# Side-chain swaps in a nanobody against a Nudix hydrolase

Target, a Nudix hydrolase domain-containing protein from Bacillales: MSDYIKEMRRLIGTQPLMVAGATVLCINERKELLLQYRSDADIWGLPGGVMEYGESLEETAGRELHEETGLLAGELQFIRILSGPEECHTYPNGDQIYGITAVYLARTTTGTLKITRESRELRYFPLDDLPSPLVPKARRIVNELSPEWM

Starting nanobody (VHH): QVQLVETGGGLVQPGGSLRLSCAASGFRISLGGMGWARQVPGKGLEWVSYITYDGETYYQSSVKGRFTISRDNAKSTVYLQMNSLKPEDTAVYYCARVLPPGFGGFMYPEVLYWGQGTQVTVSS

Modelled complex:
């Protein structure tokens, strides 16, 4: 949980908190999607995380990609915002979150993939042959991609 | 082949106790969050309790002090000890695997797997 969210929960308790974040579709020239295997959940997912104070959403996307994978994105292309009723959730401890997630595409990167404490494995997968198990929202995002992004 | 199987439900008088068990297979329960939700007659599904990967626990206000969530990682089993049961605790109780917050840029709980449920009935 980010420092921002922890601080806000101390101030407002479980009341609704609007939270902005970013996620990154890192797709190589072979049209393969970078996924991370989260050792803390035994599941594949996309790089991403919560916007920190003072960042743009592009900066959040780039920072989270680097922190979680070691890669530095070249250009980040905005794809869409995820918002609305399906992004409003009550966490089991009673916390209420209204999520706002910017989805970015990165076709070029530099650097070398680095395994982190949070990720046991980083791997590229064909967009039409994604692994199981995979975070359901990540699969939905990929399934909703326009053919021209693929 | 992921499976969550709840047991331990039944009929109990007000003030009584039950212990629910949730046997998990196909994933390691120690790595993330596990929780209990319940379907109360005439109402929607609601969260009851949740335990994080590092052992922090959370409870709905109406059960706090009466219910205790715990887990045994070696047996891949999550428990819900329910004491001082009340008629309003009557529900089908479901075990769930919950993704941690901040996963993949999404700041909400997402249930990855649900169990089949076990009935708890509190009646005189």
């Amino acid at each position: 949980m980010s420092d921002y969210i922890k601080e806000m929960r101390r101030l407002i308790g479980t009341q609704p908190l609007m939270v902005a974040g970013a996620t990154v579709l890192c797709i190589n020239e072979r049209k393969e999607l970078l996924l991370q295997y989260r050792s803390d959940a035994d599941i594949w997912g996309l790089p991403g995380g919560v916007m920190e104070y003072g960042e743009s959403l592009e900066e959040t996307a780039g920072r989270e990609l680097h922190e979680e994978t070691g890669l530095l994105a070249g250009e980040l292309q905005f794809i869409r915002i995820l918002s609305g009723p399906e992004e409003c959730h009550t966490y089991p401890n009673g916390d209420q979150i209204y999520g706002i997630t910017a989805v970015y595409l990165a076709r070029t990167t530099t650097g070398t993939l680095k395994i982190t404490r949070e990720s046991r494995e980083l791997r590229y997968f064909p967009l039409d042959d994604l692994p199981s198990p995979l975070v359901p929202k990540a699969r939905r995002i990929v399934n909703e991609l326009s053919p021209e992004w693929m | 082949q992921v499976q969550l199987v709840e047991t331990g439900g039944g009929l109990v008088q007000p003030g009584g106790s039950l212990r629910l068990s949730c046997a998990a297979s196909g994933f390691r329960i120690s790595l993330g969050g596990m929780g209990w939700a319940r379907q109360v007659p005439g109402k929607g599904l609601e969260w009851v309790s949740y335990i994080t990967y590092d052992g922090e626990t959370y409870y709905q206000s109406s059960v706090k002090g009466r219910f205790t969530i715990s887990r045994d990682n070696a047996k891949s089993t999550v428990y819900l000890q329910m004491n001082s049961l009340k008629p309003e605790d009557t529900a089908v109780y479901y075990c769930a695997r919950v993704l941690p917050p901040g996963f993949g840029g999404f700041m909400y709980p997402e249930v990855l797997y649900w169990g089949q449920g076990t009935q708890v009935t509190v009646s005189s």

The nanobody's CDR3 loop supplies most of the interface, touching target strand residues such as V19, T23, V50 and H89 and the helix at P136 and K137. CDR1 meets the target around D40 to D42, while CDR2 and framework residue W47 face the target loop containing P92. Numbering is sequential along each chain and follows no antibody scheme.

Every structure and binding effect here is a computer prediction, not a measurement.

## The aromatic residues of CDR3

The first trial, F103→Y, is predicted to be tolerated, with no clear change. Phenylalanine lies against target R38, A41, I43 and V135, whereas tyrosine keeps only R38, and some packing elsewhere in CDR3 disappears. The contacts do not explain why this costs so little. The starting design remains the current lead.

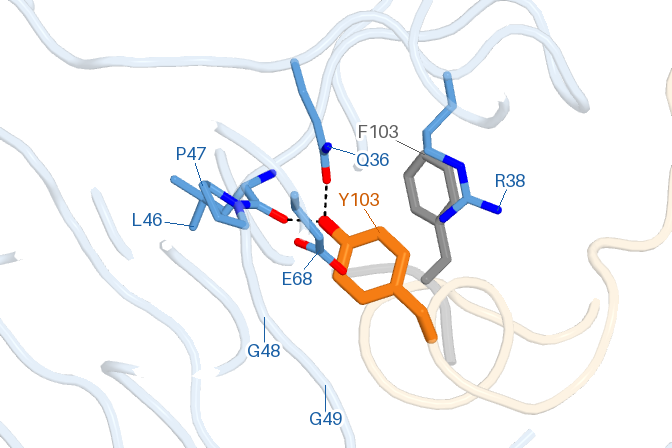
F103→Y, with the old side chain in gray, the new one in orange and target residues, including R38, L46 and E68, in blue. Each close-up shows one of several predicted models, with close polar atoms joined by dashes; the description keeps to bonds found in a majority of the models.

Y108→T brings a large predicted gain and becomes the current lead. Tyrosine rests on target H89 and K137 and hydrogen-bonds to K137. Threonine bonds to both K137 and E87, while binder P101 gains contact with target I5 and I97, and binder F106 with target T23. A smaller polar residue may let the loop settle closer.

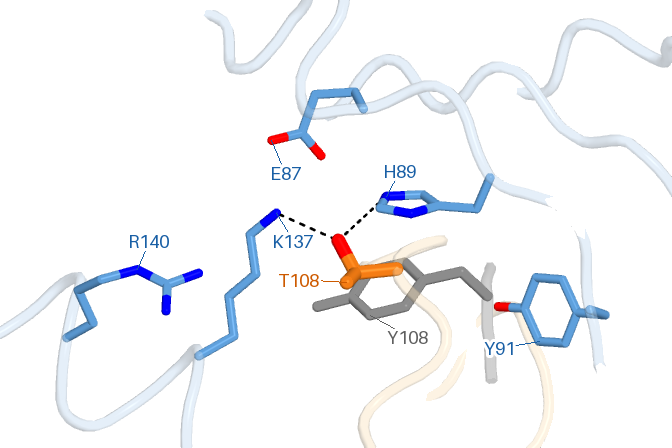
Y108→T beside target E87, H89 and K137.

With F106→D, the predicted loss is large. The ring fills a mostly nonpolar site formed by target T23, L82, T101, K137, A138 and I141. Aspartate reaches only K137, and its salt bridge there apparently cannot repay the lost packing.

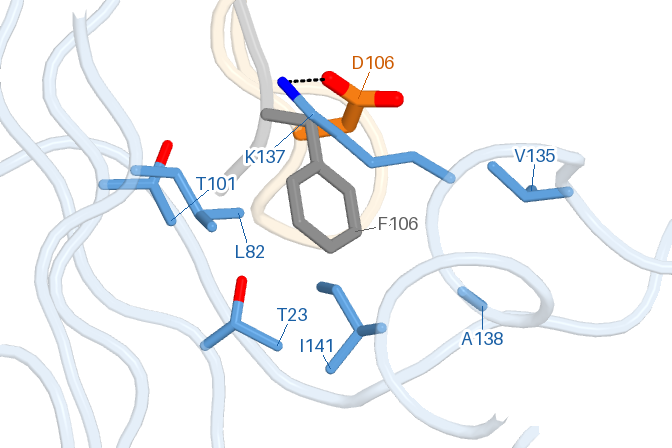
F106→D among target L82, K137, A138 and I141.

## The CDR3 glycines and the surrounding loop

G105→T is predicted to be very damaging. In the current lead, this glycine's backbone hydrogen-bonds to target T101. The variant cannot be placed reliably on the target, so there are no new contacts to interpret.

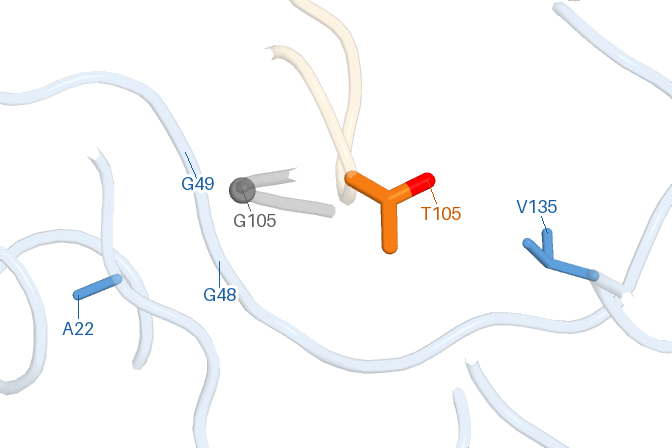
G105→T near target A22, G48 and G49, with the variant laid onto the earlier design's pose.

Swapping G102→L gives a predicted loss. Glycine only grazes target G49 and V50, while leucine packs against I5 and V50. However, binder P101 loses target I5 and I97, and binder E110 loses target K137, so the added contact seems to come at the expense of others.

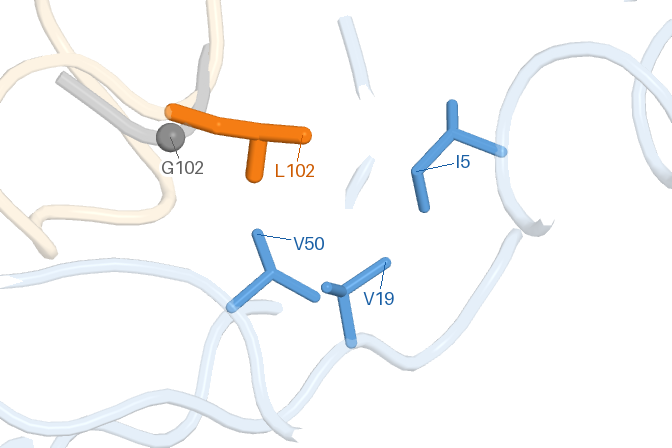
G102→L with target I5, V19 and V50.

The trial of G105→Y ends in a large predicted loss. Tyrosine meets target R38 and E68, but the backbone bond to T101 goes, along with some packing by binder P101 and F103. Together with the threonine result, this suggests little room for a side chain.

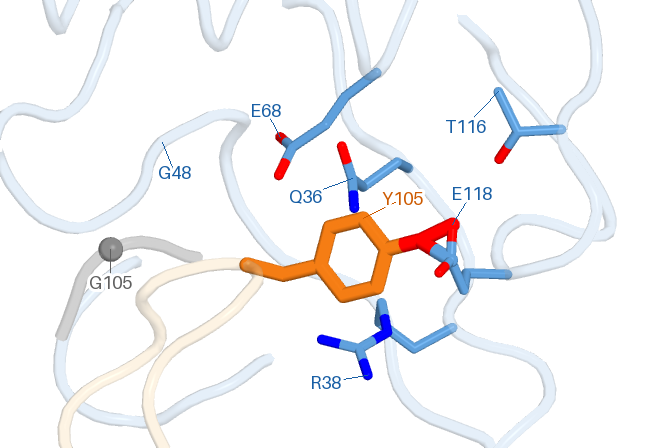
G105→Y near target R38 and E68, with the old binder laid onto the new pose.

T108→W is predicted to be severely damaging. Tryptophan hydrogen-bonds to target H89 and also touches I97, G99 and K137, but gives up threonine's bonds to E87 and K137. The pose shifts, and binder P101 loses target I5 and I97. As with the original tyrosine, bulk here probably keeps the loop from seating.

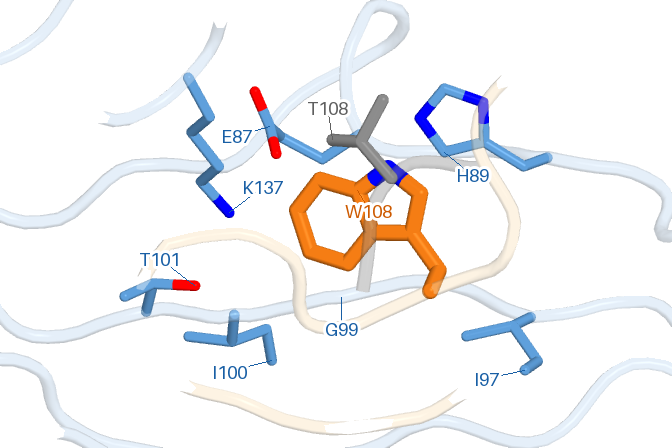
T108→W among target E87, H89, I97 and K137.

A large predicted loss follows L99→W. Leucine sits against target V135, and the tryptophan variant yields no trustworthy pose. The ring may be too big, though no contacts are available to confirm it.

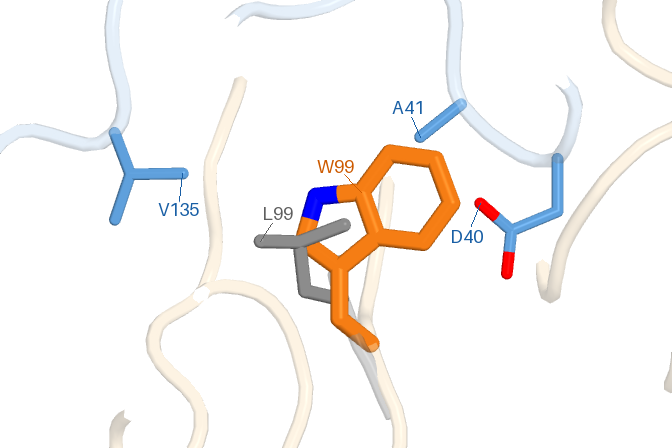
L99→W near target D40, A41 and V135.

For G102→R, the prediction is a large loss. Where glycine makes almost no contact, arginine forms a salt bridge with target E64. Yet binder P101 again leaves target I5 and I97, and binder G105 loses its bond to target T101. A new charge pair appears to matter less than the fit of the surrounding loop.

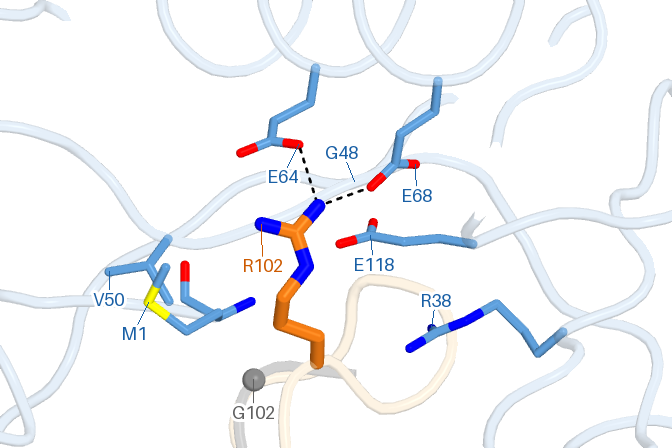
G102→R with target V50, E64 and E68.

G104→Q is predicted to be damaging. Glutamine keeps the backbone hydrogen bond to target T23, adds packing against G45 and L46, and bonds to the L46 backbone. These contacts do not explain the loss. One possibility is that the loop needs a backbone shape that glycine adopts more easily.

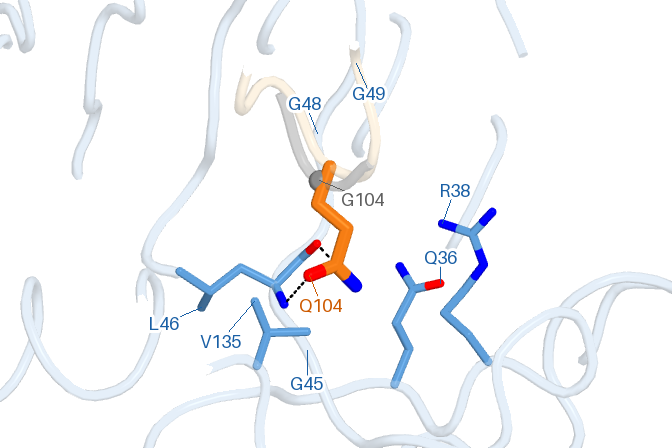
G104→Q beside target R38, G45 and L46.

G105→K produces a large predicted loss. The bond to target T101 disappears, the pose moves, and lysine merely brushes target G48 to V50 and the acidic E64, E68 and E118. Branched, aromatic and charged replacements all fare badly, which points to a need for glycine's small size or flexibility.

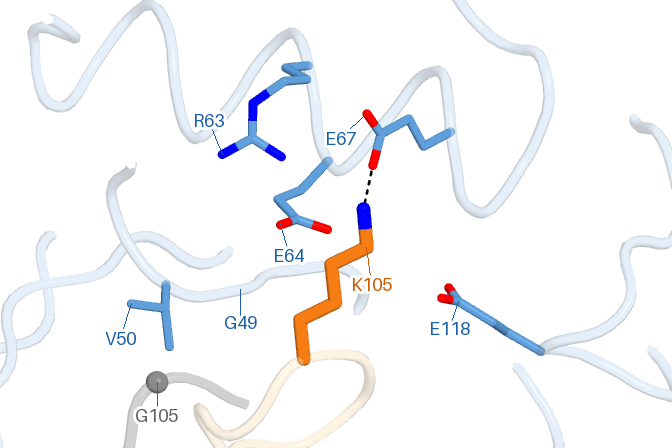
G105→K near target V50, E64 and E118, with the old binder laid onto the new pose.

The swap P109→G comes out as a predicted loss. Proline leans on target H89 and Y91, while glycine offers a backbone bond to Y91. Despite some new packing elsewhere, binder G104 and G105 lose their bonds to target T23 and T101. Proline's rigidity may help hold the loop in shape.

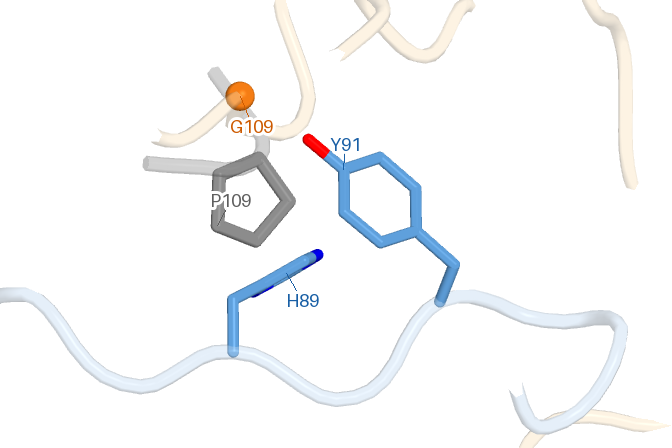
P109→G beside target H89 and Y91.

G102→S is predicted to be damaging. Like glycine, serine hardly reaches target G49 and V50, and binder T108 even gains contact with target I97, so the contacts offer no explanation. Since leucine and arginine also lose, the backbone itself may favor glycine.

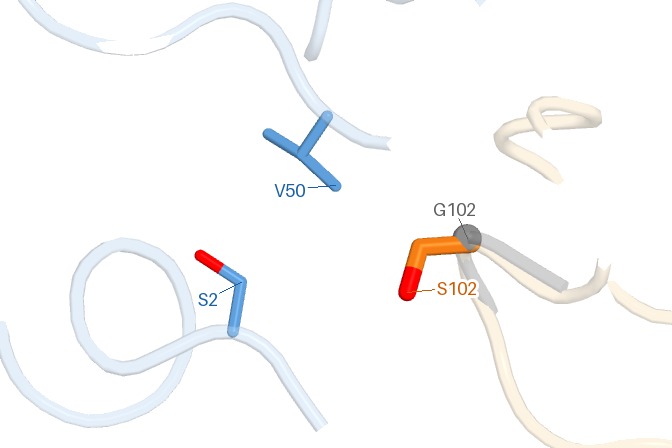
G102→S with target S2 and V50.

## CDR3 beside the target's D40 loop

F103→K is predicted to be advantageous and joins T108 in the current lead. The ring's packing against target R38, A41, I43 and V135 gives way to a salt bridge with D40, and binder M107 gains contact with target G49, I100 and T101. These gains seem to outweigh the nearby positive charge of target R38 and the contacts lost by binder L99, P101 and G104.

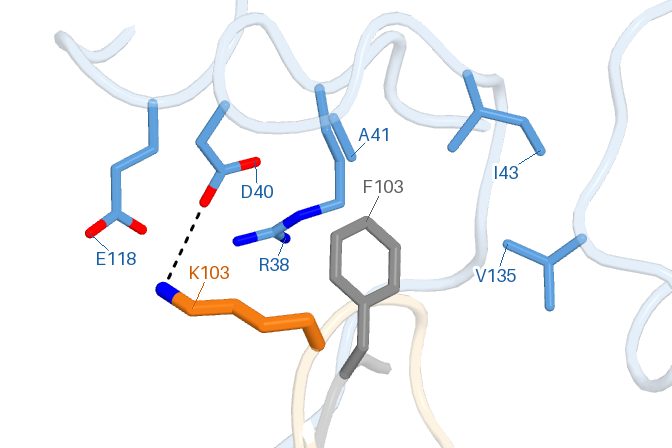
F103→K among target R38, D40, A41 and I43.

## CDR2 and the strand-facing part of CDR3

In CDR2, T52→D yields a predicted gain and is carried into the current lead. Neither residue touches the target consistently, so direct contacts do not explain it. The effect may be indirect: binder L99 regains target V135, and binder T108 and P109 pick up target C88 and I97, respectively, while some packing on target Y91 and N93 is lost.

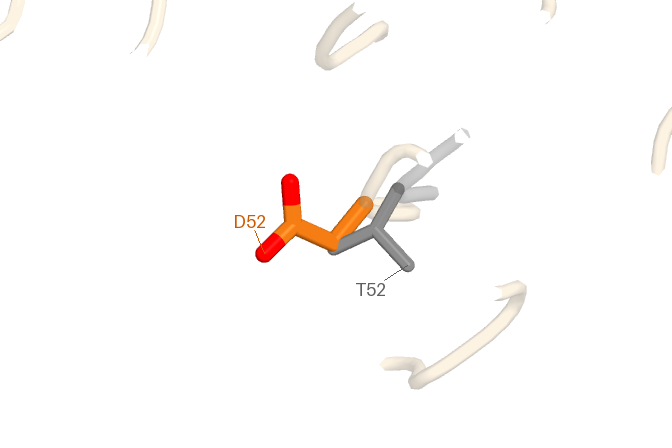
T52→D, with no target residue close enough to be drawn.

In CDR3, M107→W is predicted to be highly damaging. Methionine nestles among target V19 to G21, G49, V50 and G99 to T101, with a backbone bond to T101. Tryptophan loses target A20, G99 and I100, and its backbone bonds to Y91 instead. The salt bridge from binder D54 to target K6 also breaks. A flexible chain probably fits this pocket better than a broad, rigid ring.

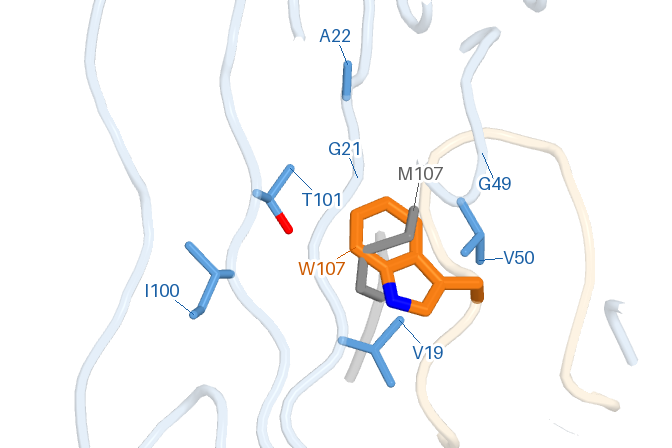
M107→W among target V19, G21, V50 and T101.

E56→D, in CDR2, is predicted to be tolerated, ranking about level with the current lead. Glutamate has no stable partner on the target, whereas aspartate forms a salt bridge with target K6. Such pairs often add little when water competes for both charges, which may be the case here. The current lead keeps E56.

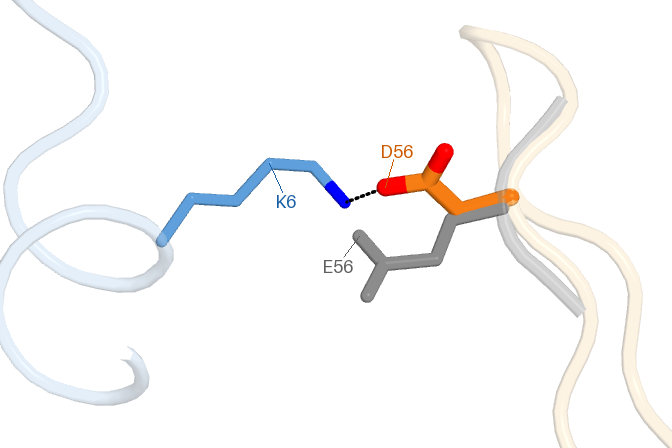
E56→D beside target K6.

## The whole interface

The best design of the series combines T52→D, F103→K and Y108→T, for a large predicted gain over the start.

Final nanobody: QVQLVETGGGLVQPGGSLRLSCAASGFRISLGGMGWARQVPGKGLEWVSYIDYDGETYYQSSVKGRFTISRDNAKSTVYLQMNSLKPEDTAVYYCARVLPPGKGGFMTPEVLYWGQGTQVTVSS

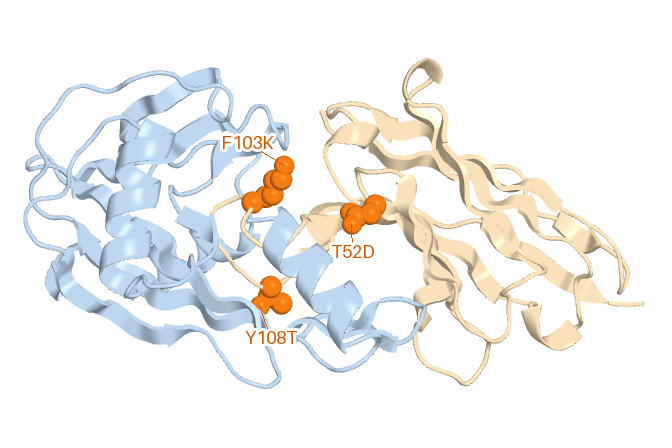
The final complex, with the target in pale blue, the binder in pale orange and the side chains that differ from the start as orange spheres.

The predictions favor an interface carried by two hydrophobic CDR3 anchors: F106 against target L82, A138 and I141, and M107 against the target strands around V19, V50 and T101. Around them, the binder does best with a small hydrogen-bonding threonine at 108 facing target E87, a lysine at 103 facing target D40, leucine at 99 and proline at 109. Aspartate is favored at binder position 52, although it has no steady contact.

The predictions also favor keeping glycine at binder positions 102, 104 and 105. The swaps to avoid are side chains at those glycines, tryptophan at 99, 107 or 108, and an acidic residue in place of F106, even when they offer a new contact.